# Shaping a minibinder against a MarR family regulator

The target was a MarR family winged helix-turn-helix transcriptional regulator from Breoghania sp.: MTVEPTERPISFLLTDLARLARRHFAKGLADARLGLTLGEARTLAFVQRLSDTRQSVLAEYLGVEPMTLVGFLDRLEAAGLVERCPDPNDRRAKLIRLTDKAALAIHCFDPLIESIRKQAFAGFSDADIERTFALLQALQTNLATNTPEPAADGNKKTR

The starting design was an 84-residue minibinder: MSKKEKQLKSAAEMANSLKKYVKKKYGVELSPEELASLQAIIRAGLAAIAAADDKGDDDDDIFDLFNKMLDKIYAYIKKILKNQ

Here is the predicted structure of the unmutated complex.
């Protein structure tokens, strides 16, 4: 093994950054006292970004058990913030989409998101911020393109 | 800054975020009067939530108030879009 003592696997750094970002978001959400849990707020944000996402895929992106996601979706659907509909290509799967009302709800969180961004990038120049986003997006693309996504259809279930 | 001043500033920031969203999504620029009305709806909703929180209402009751605020925001935005 020739790994230097100061070298860090990128996966550990990414995991730790995600944990820290979630902690800041959870604090801000609690301070806002909107009655929405972190899991529900994260669910709305991911549904917005992933558009017409299969429920199983959404659970994996969120890092939660399928039944935990069902709970989040039940409350969000009752509030008129998400819709669940059958996937036309696989009747056993559900597609999750954001309602128009929910898009407004997410933009109520924009000041919180911006506050976290300002804190995370404190001391960065605008050029460094832009470069950081570009590099992170390139990493996301490489990993998504070169690794099979989890199957949301029945192939895994037939094993 | 007082709690009331923080709520007013937060309502203004949320209203401005929604103004940008409506412009991007629908191509509609909110007038200053429309933005002020949207801000007033948000401020009233945040005040109701703060009052319920001070009384010790649980998270489900607070979420219901938040959801009612969203319904009013949505209804107002729909009214603006209908008049285009």
């Amino acid at each position: 093994m020739t790994v230097e003592p100061t070298e860090r696997p990128i996966s550990f750094l990414l995991t730790d950054l995600a944990r820290l970002a979630r902690r800041h978001f959870a604090k801000g959400l609690a301070d806002a006292r909107l009655g929405l849990t972190l899991g529900e707020a994260r669910t709305l944000a991911f549904v917005q970004r992933l558009s017409d996402t299969r429920q199983s895929v959404l659970a994996e992106y969120l890092g939660v058990e399928p039944m935990t996601l069902v709970g989040f979706l039940d409350r969000l659907e009752a509030a008129g913030l998400v819709e669940r509909c059958p996937d036309p290509n696989d009747r056993r799967a559900k597609l999750i989409r954001l309602t128009d009302k929910a898009a407004l709800a997410i933009h109520c969180f924009d000041p919180l998101i911006e506050s976290i961004r300002k804190q995370a990038f404190a001391g960065f120049s605008d050029a460094d911020i832009e470069r950081t986003f570009a590099l992170l997006q390139a990493l996301q693309t490489n990993l998504a393109t070169n690794t099979p996504e989890p199957a949301a259809d029945g192939n895994k279930k037939t094993r | 800054m007082s709690k009331k001043e923080k709520q007013l500033k937060s309502a203004a920031e949320m209203a401005n975020s929604l103004k940008k969203y409506v412009k991007k999504k629908y191509g509609v620029e909110l007038s200053p009067e429309e933005l002020a009305s949207l801000q007033a709806i948000i401020r009233a909703g945040l005040a109701a939530i703060a009052a319920a929180d001070d009384k010790g209402d649980d998270d489900d009751d607070i979420f219901d108030l938040f959801n009612k605020m969203l319904d009013k925001i949505y209804a107002y935005i729909k009214k603006i879009l209908k008049n285009q």

The site included a target loop, Arg33 to Leu36, the nearby Arg75, Ala79 and Leu81, and a helical stretch from Asp100 to Pro111. The binder faced it with three helices. Nothing was measured at the bench: all structures and effects on binding were computed. Each round edited the best binder so far, the working design, and was judged against it.

## Around the target's Arg33

Round 1 tried p.Asp59Glu in helix 3, which was predicted to leave binding about the same. Both acids formed a salt bridge with target Arg33, though binder Ser17 lost its hydrogen bonds. The working design stood.

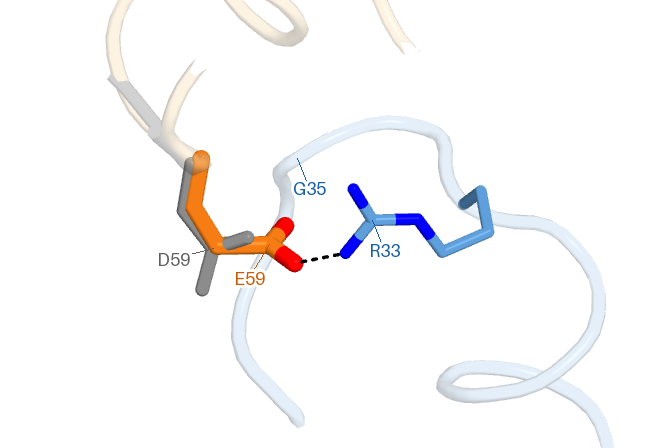
The p.Asp59Glu edit near target Arg33 and Gly35, with the old side chain gray, the new one orange and target residues blue. Each close-up shows one of several predicted models, with close polar atoms joined by dashes; the discussion ignores those that don't recur across predictions.

Round 2 combined p.Lys6Arg, p.Met14Ile, p.Asp53Gln and p.Lys55Ala, and together they were predicted to boost binding. In helix 1, Ile14 kept methionine's contact with target Cys108 and added Pro111. In helix 2, Gln53 traded a salt bridge with target Arg33 for hydrogen bonds to the backbone of Ala32 and Arg33. Positions 6 and 55 had no lasting contact before or after. No single edit could take the credit, and all four were carried forward.

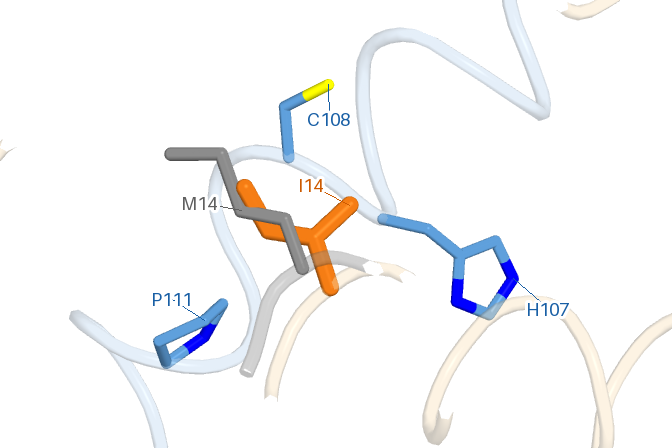
The p.Met14Ile edit beside target His107, Cys108 and Pro111.

Round 3 revisited p.Asp59Glu on this new background, where it was predicted to be harmless but no help. Either acid now rested against target Gly35, so the extra length seemed to offer nothing. Asp59 stayed.

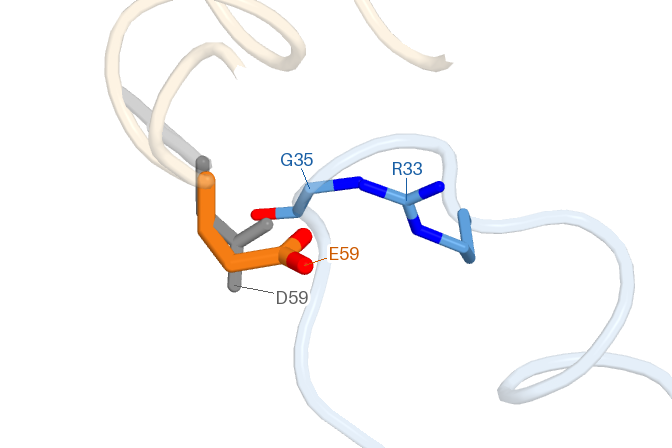
The p.Asp59Glu edit with target Arg33 and Gly35.

## Helix 3 and the loop before it

In round 4, p.Phe66Tyr was predicted to diminish binding. Phenylalanine had touched target Leu34, Ala105 and Cys108; tyrosine held Leu34 and reached Leu36, but lost the other two. Its hydroxyl probably fitted poorly in this largely nonpolar pocket, and the edit was dropped.

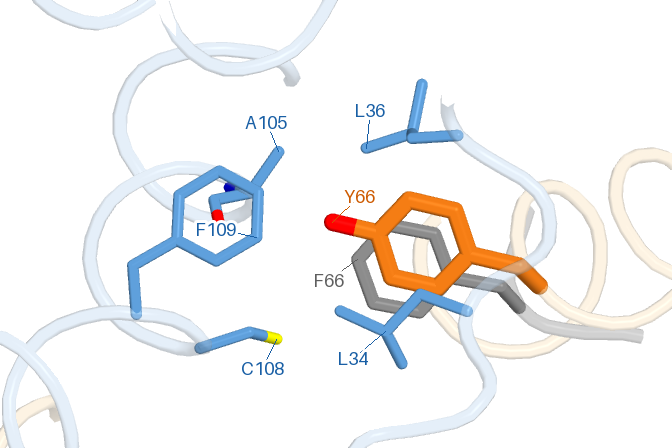
The p.Phe66Tyr edit among target Leu34, Leu36, Ala105, Cys108 and Phe109.

Round 5 brought p.Phe63Ala, a change predicted to be harmful. The ring had spread across target Gly35, Leu36, Arg75, Ala79 and Leu81, whereas alanine only grazed Gly35 and Arg75. A methyl group apparently could not cover so broad a surface, so Phe63 remained.

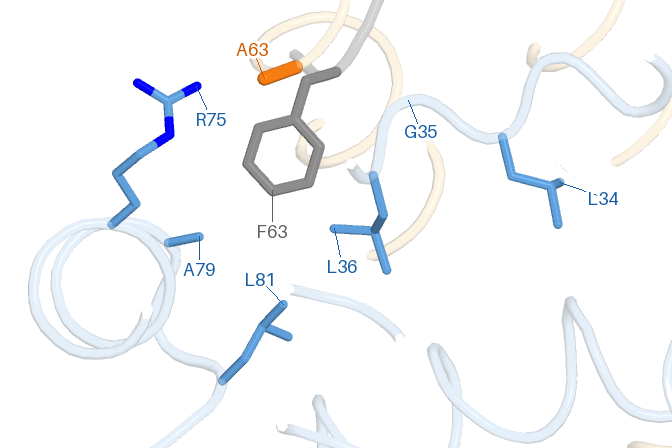
The p.Phe63Ala edit facing target Leu34, Gly35, Leu36, Arg75, Ala79 and Leu81.

For p.Asp57Ala, in round 6, the prediction was essentially no change. This binder loop position merely brushed target Arg33 with either side chain, which suggested its charge mattered little. Contacts elsewhere came and went, and the edit was not kept.

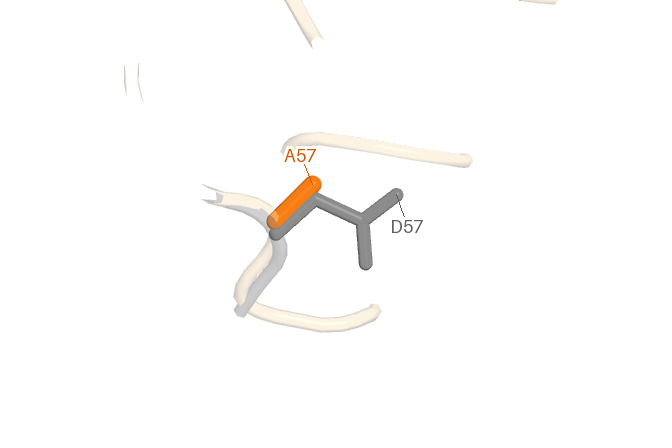
The p.Asp57Ala edit, with no target residue near enough to draw.

Round 7 joined p.Gln7Lys, p.Leu38Ile, p.Ile62Asp and p.Phe63Lys, and the set was predicted to diminish binding sharply. Positions 7 and 38 stayed clear of the target. Asp62 replaced packing against target Arg33 and Leu34 with a salt bridge to Arg33, while Lys63 retained only Gly35 from the ring's footprint. Putting charges where nonpolar packing had been was the likely cost, although no edit was isolated. None was retained.

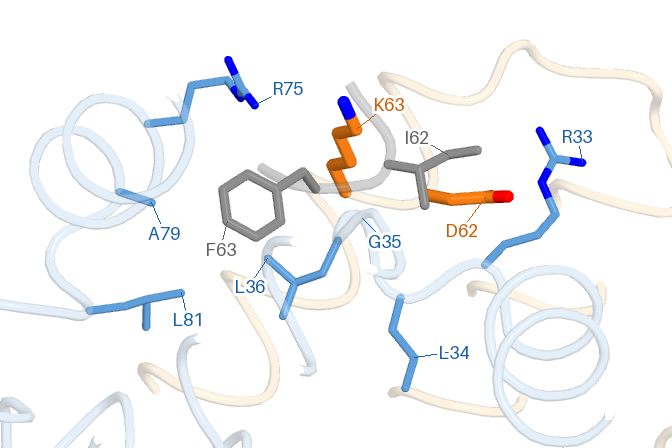
The p.Phe63Lys and p.Ile62Asp edits against target Arg33 to Leu36, Arg75, Ala79 and Leu81.

Round 8 paired p.Asp60Gly with p.Ile62Ala, which was predicted to be helpful. Gly60 gave up a salt bridge with target Arg75, and Ala62 gave up packing on Arg33 and Leu34. Meanwhile, binder Phe63 gained a backbone-to-backbone hydrogen bond with target Gly35, and binder Asp54 paired with Arg33. Smaller residues may have let the helix settle differently against the loop. Both entered the working design.

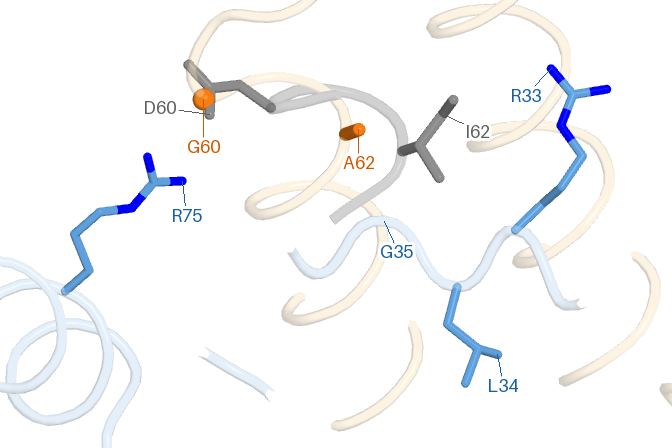
The p.Ile62Ala and p.Asp60Gly edits near target Arg33, Leu34, Gly35 and Arg75.

## Contacts across the three helices

Round 9 introduced p.Ser17Pro, and binding was predicted to diminish. Both residues lay against target Asp110, so the contacts did not explain it. Proline lacks a backbone amide hydrogen and may have strained helix 1. Serine stayed.

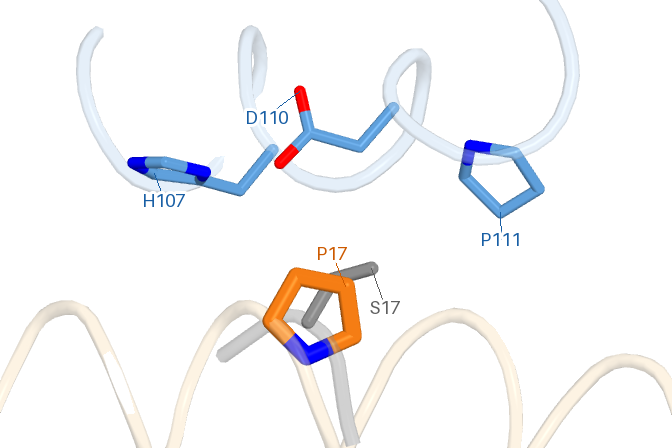
The p.Ser17Pro edit beside target His107, Asp110 and Pro111.

In round 10, p.Ile49Gln in helix 2 was predicted to be harmful. Isoleucine had leaned on target Leu34; glutamine met Arg33 instead, and binder Asp54 lost its salt bridge to that arginine. A polar amide was presumably a poor partner for the leucine, and it was discarded.

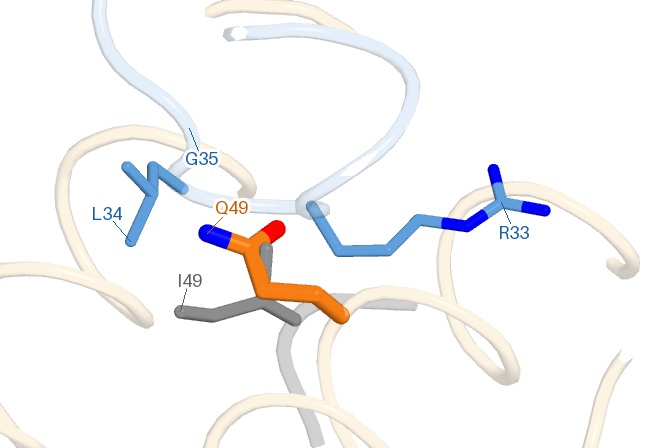
The p.Ile49Gln edit at target Arg33, Leu34 and Gly35.

Round 11 tested p.Asp59Val, predicted to make no real difference. Aspartate by now only skimmed target Arg75, and valine just as lightly skimmed Gly35, Thr37 and Arg75. This edge position seemed indifferent to charge, and the working design was unchanged.

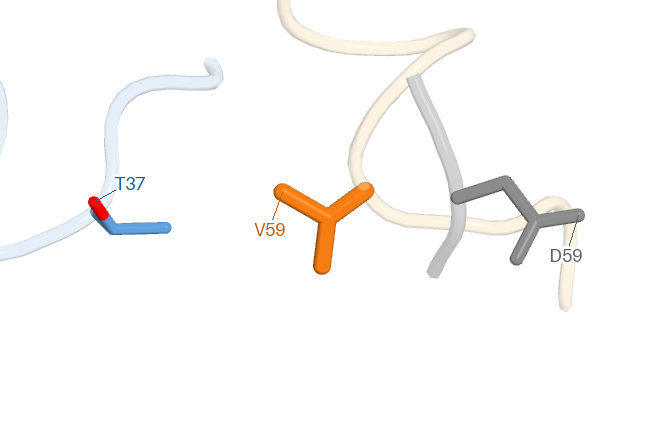
The p.Asp59Val edit near target Thr37.

Together, p.Phe66Leu and p.Leu70Met in round 12 were predicted to be very harmful. Leu66 still touched target Leu34 and Leu36, but no longer Ala105 or Cys108. Met70 kept target Leu81 and Ala105, exchanging Lys101 and Leu104 for Phe109. Both replacements were nonpolar, so shape evidently mattered too, though the blame could not be divided. Neither was kept.

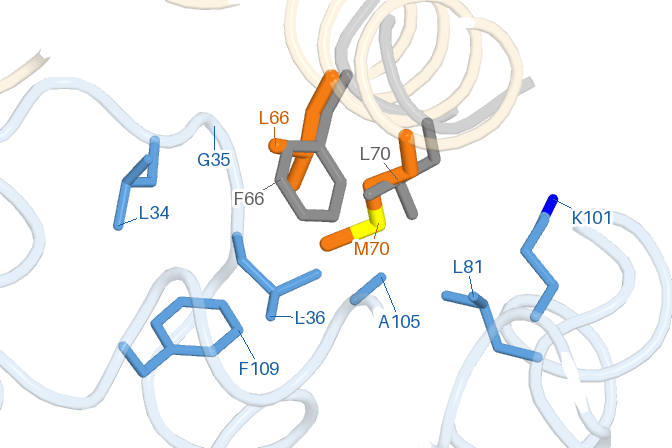
The p.Leu70Met and p.Phe66Leu edits among target Leu34 to Leu36, Leu81, Lys101, Ala105 and Phe109.

Round 13 made p.Glu13Tyr and p.Ile49Phe, a pair predicted to diminish binding greatly. Tyr13 extended glutamate's contact with target Pro111 to Asp110 and Glu114, and Phe49 still met Leu34. However, binder Asp54 lost its salt bridge and binder Phe63 its backbone hydrogen bond. One or both bulky rings may have displaced the binder, and the pair was set aside.

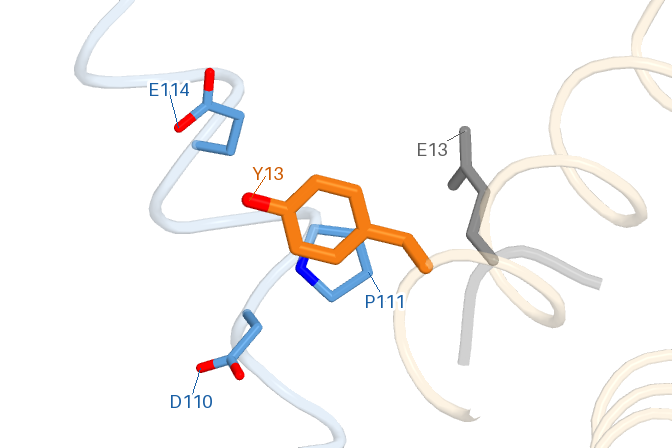
The p.Glu13Tyr edit beside target Asp110, Pro111 and Glu114.

With p.Lys3Glu, near the start of helix 1, round 14 was predicted to boost binding. Lysine had placed a positive charge close to target Arg33, and glutamate formed a salt bridge there. Turning repulsion into attraction plausibly explained the gain, even though binder Arg6 now sat near the same arginine. Glu3 joined the working design.

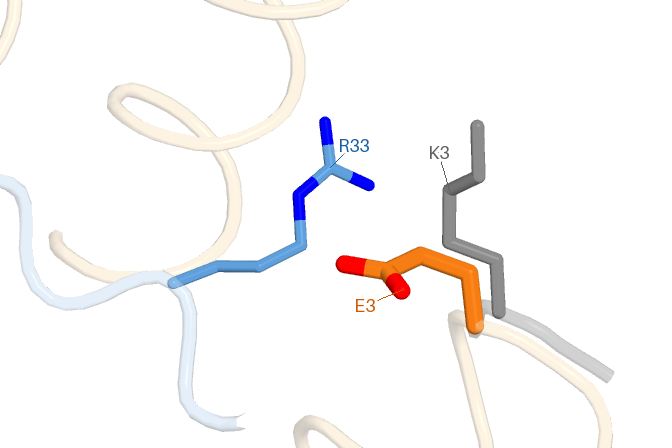
The p.Lys3Glu edit next to target Arg33.

## The nonpolar pocket and its surroundings

Round 15 tried p.Phe66Trp, predicted to be harmful. Tryptophan kept target Leu34, Leu36 and Ala105 and added Leu81, but lost Cys108, as tyrosine and leucine had. Binder Lys25 also lost its salt bridge with target Asp100. The larger ring probably pushed neighbouring contacts out of place, so Phe66 stayed.

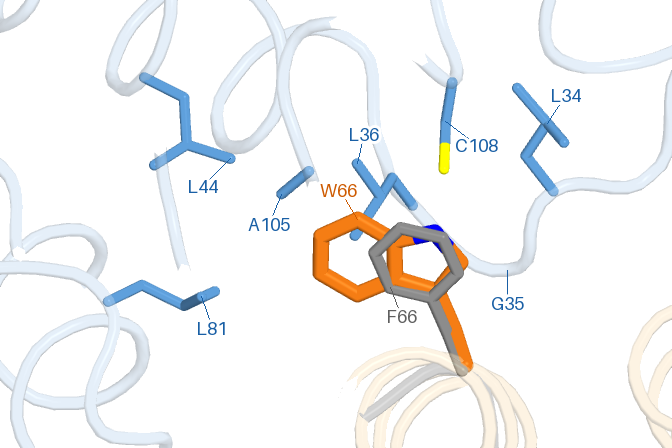
The p.Phe66Trp edit among target Leu34 to Leu36, Leu44, Leu81, Ala105 and Cys108.

In round 16, p.Arg6Lys and p.Gln53Glu were jointly predicted to diminish binding. Despite their like charges, Arg6 had lain against target Arg33, and it had hydrogen-bonded to the Ala32 backbone; lysine did neither. Glu53 converted a hydrogen bond with Arg33 into a salt bridge. Perhaps another acid there could not repay the lost arginine contacts, but the edits were not separated. Both were dropped.

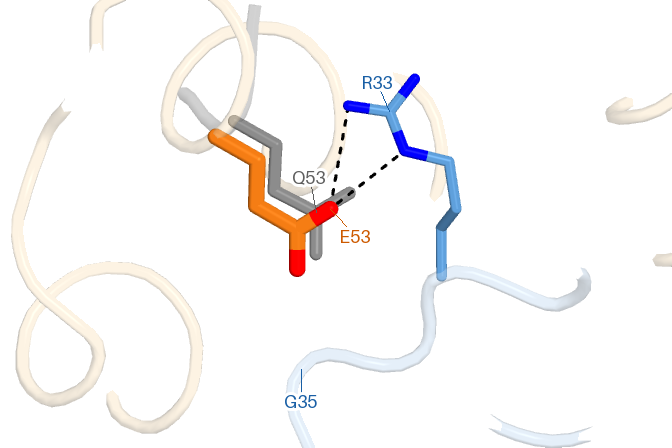
The p.Gln53Glu edit near target Arg33 and Gly35.

Round 17 made p.Ser31Thr in a binder loop, with a predicted effect that was neutral. Neither residue had a lasting target contact, so the added methyl presumably had nothing to engage. Serine remained.

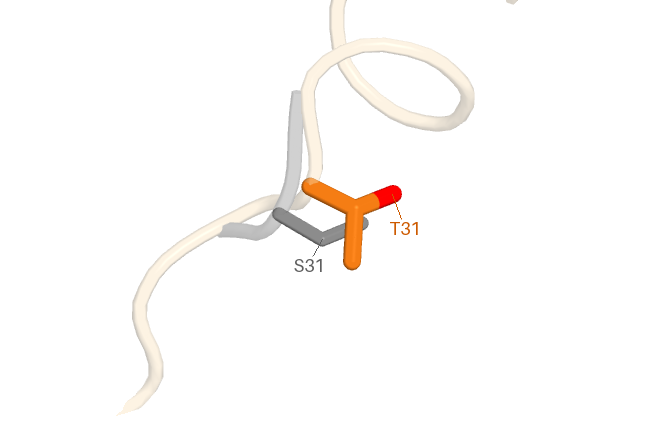
The p.Ser31Thr edit, with no target residue within drawing range.

Round 18 combined p.Tyr21Ser with p.Phe66Tyr, and binding was predicted to diminish steeply. In helix 1, Ser21 still touched target His107 and hydrogen-bonded to it, but lost the ring's contact with Ala103. Tyr66 again missed target Ala105 and Cys108. The drop exceeded that for Tyr66 alone, hinting that the ring at 21 mattered, although the background had changed. Neither edit was kept.

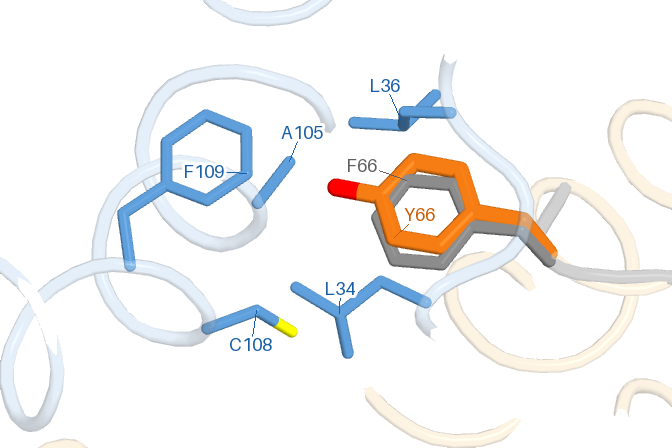
The p.Phe66Tyr edit facing target Leu34, Leu36, Ala105, Cys108 and Phe109.

## The whole interface

The best design overall came from round 14: MSEKERQLKSAAEIANSLKKYVKKKYGVELSPEELASLQAIIRAGLAAIAAAQDAGDDDGDAFDLFNKMLDKIYAYIKKILKNQ

It carried p.Lys3Glu, p.Lys6Arg, p.Met14Ile, p.Asp53Gln, p.Lys55Ala, p.Asp60Gly and p.Ile62Ala. It was predicted to bind far better than the starting design, with a confidently modelled interface.

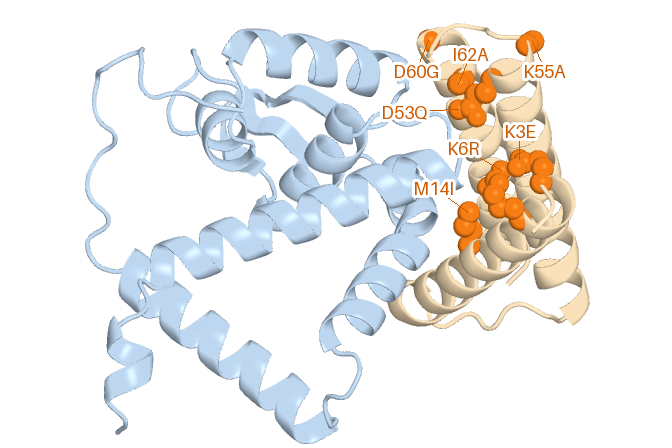
The final complex, with the target pale blue, the binder pale orange and side chains that differ from the start as orange spheres.

What did this target want? The predictions favored a closely fitted nonpolar centre on helix 3: binder Phe63 over target Leu36, Arg75 and Ala79, Phe66 spanning Leu34 to Cys108, and Leu70 against Leu81, Leu104 and Ala105. Binder Ile49 covered target Leu34, while Ile14 and Tyr21 lay along the target helix, with Ser17 hydrogen-bonding to His107 and Asp110.

Around target Arg33, the predictions favored an acid at binder position 3, supported by Asp54, Gln53 and Arg6. Small residues at 60 and 62 were favored as a pair. Binder Lys25 and Asp71 formed salt bridges with target Asp100 and Lys101, but were never varied. Binder positions 31, 57 and 59 tolerated what was tried.

The predictions argued against stripping the ring from 63, replacing phenylalanine at 66, and putting proline at 17, glutamine at 49 or lysine at 3. Charges at both 62 and 63, or rings at both 13 and 49, also fared badly. A new salt bridge or a wider footprint was no guarantee of a predicted gain when the surrounding fit suffered.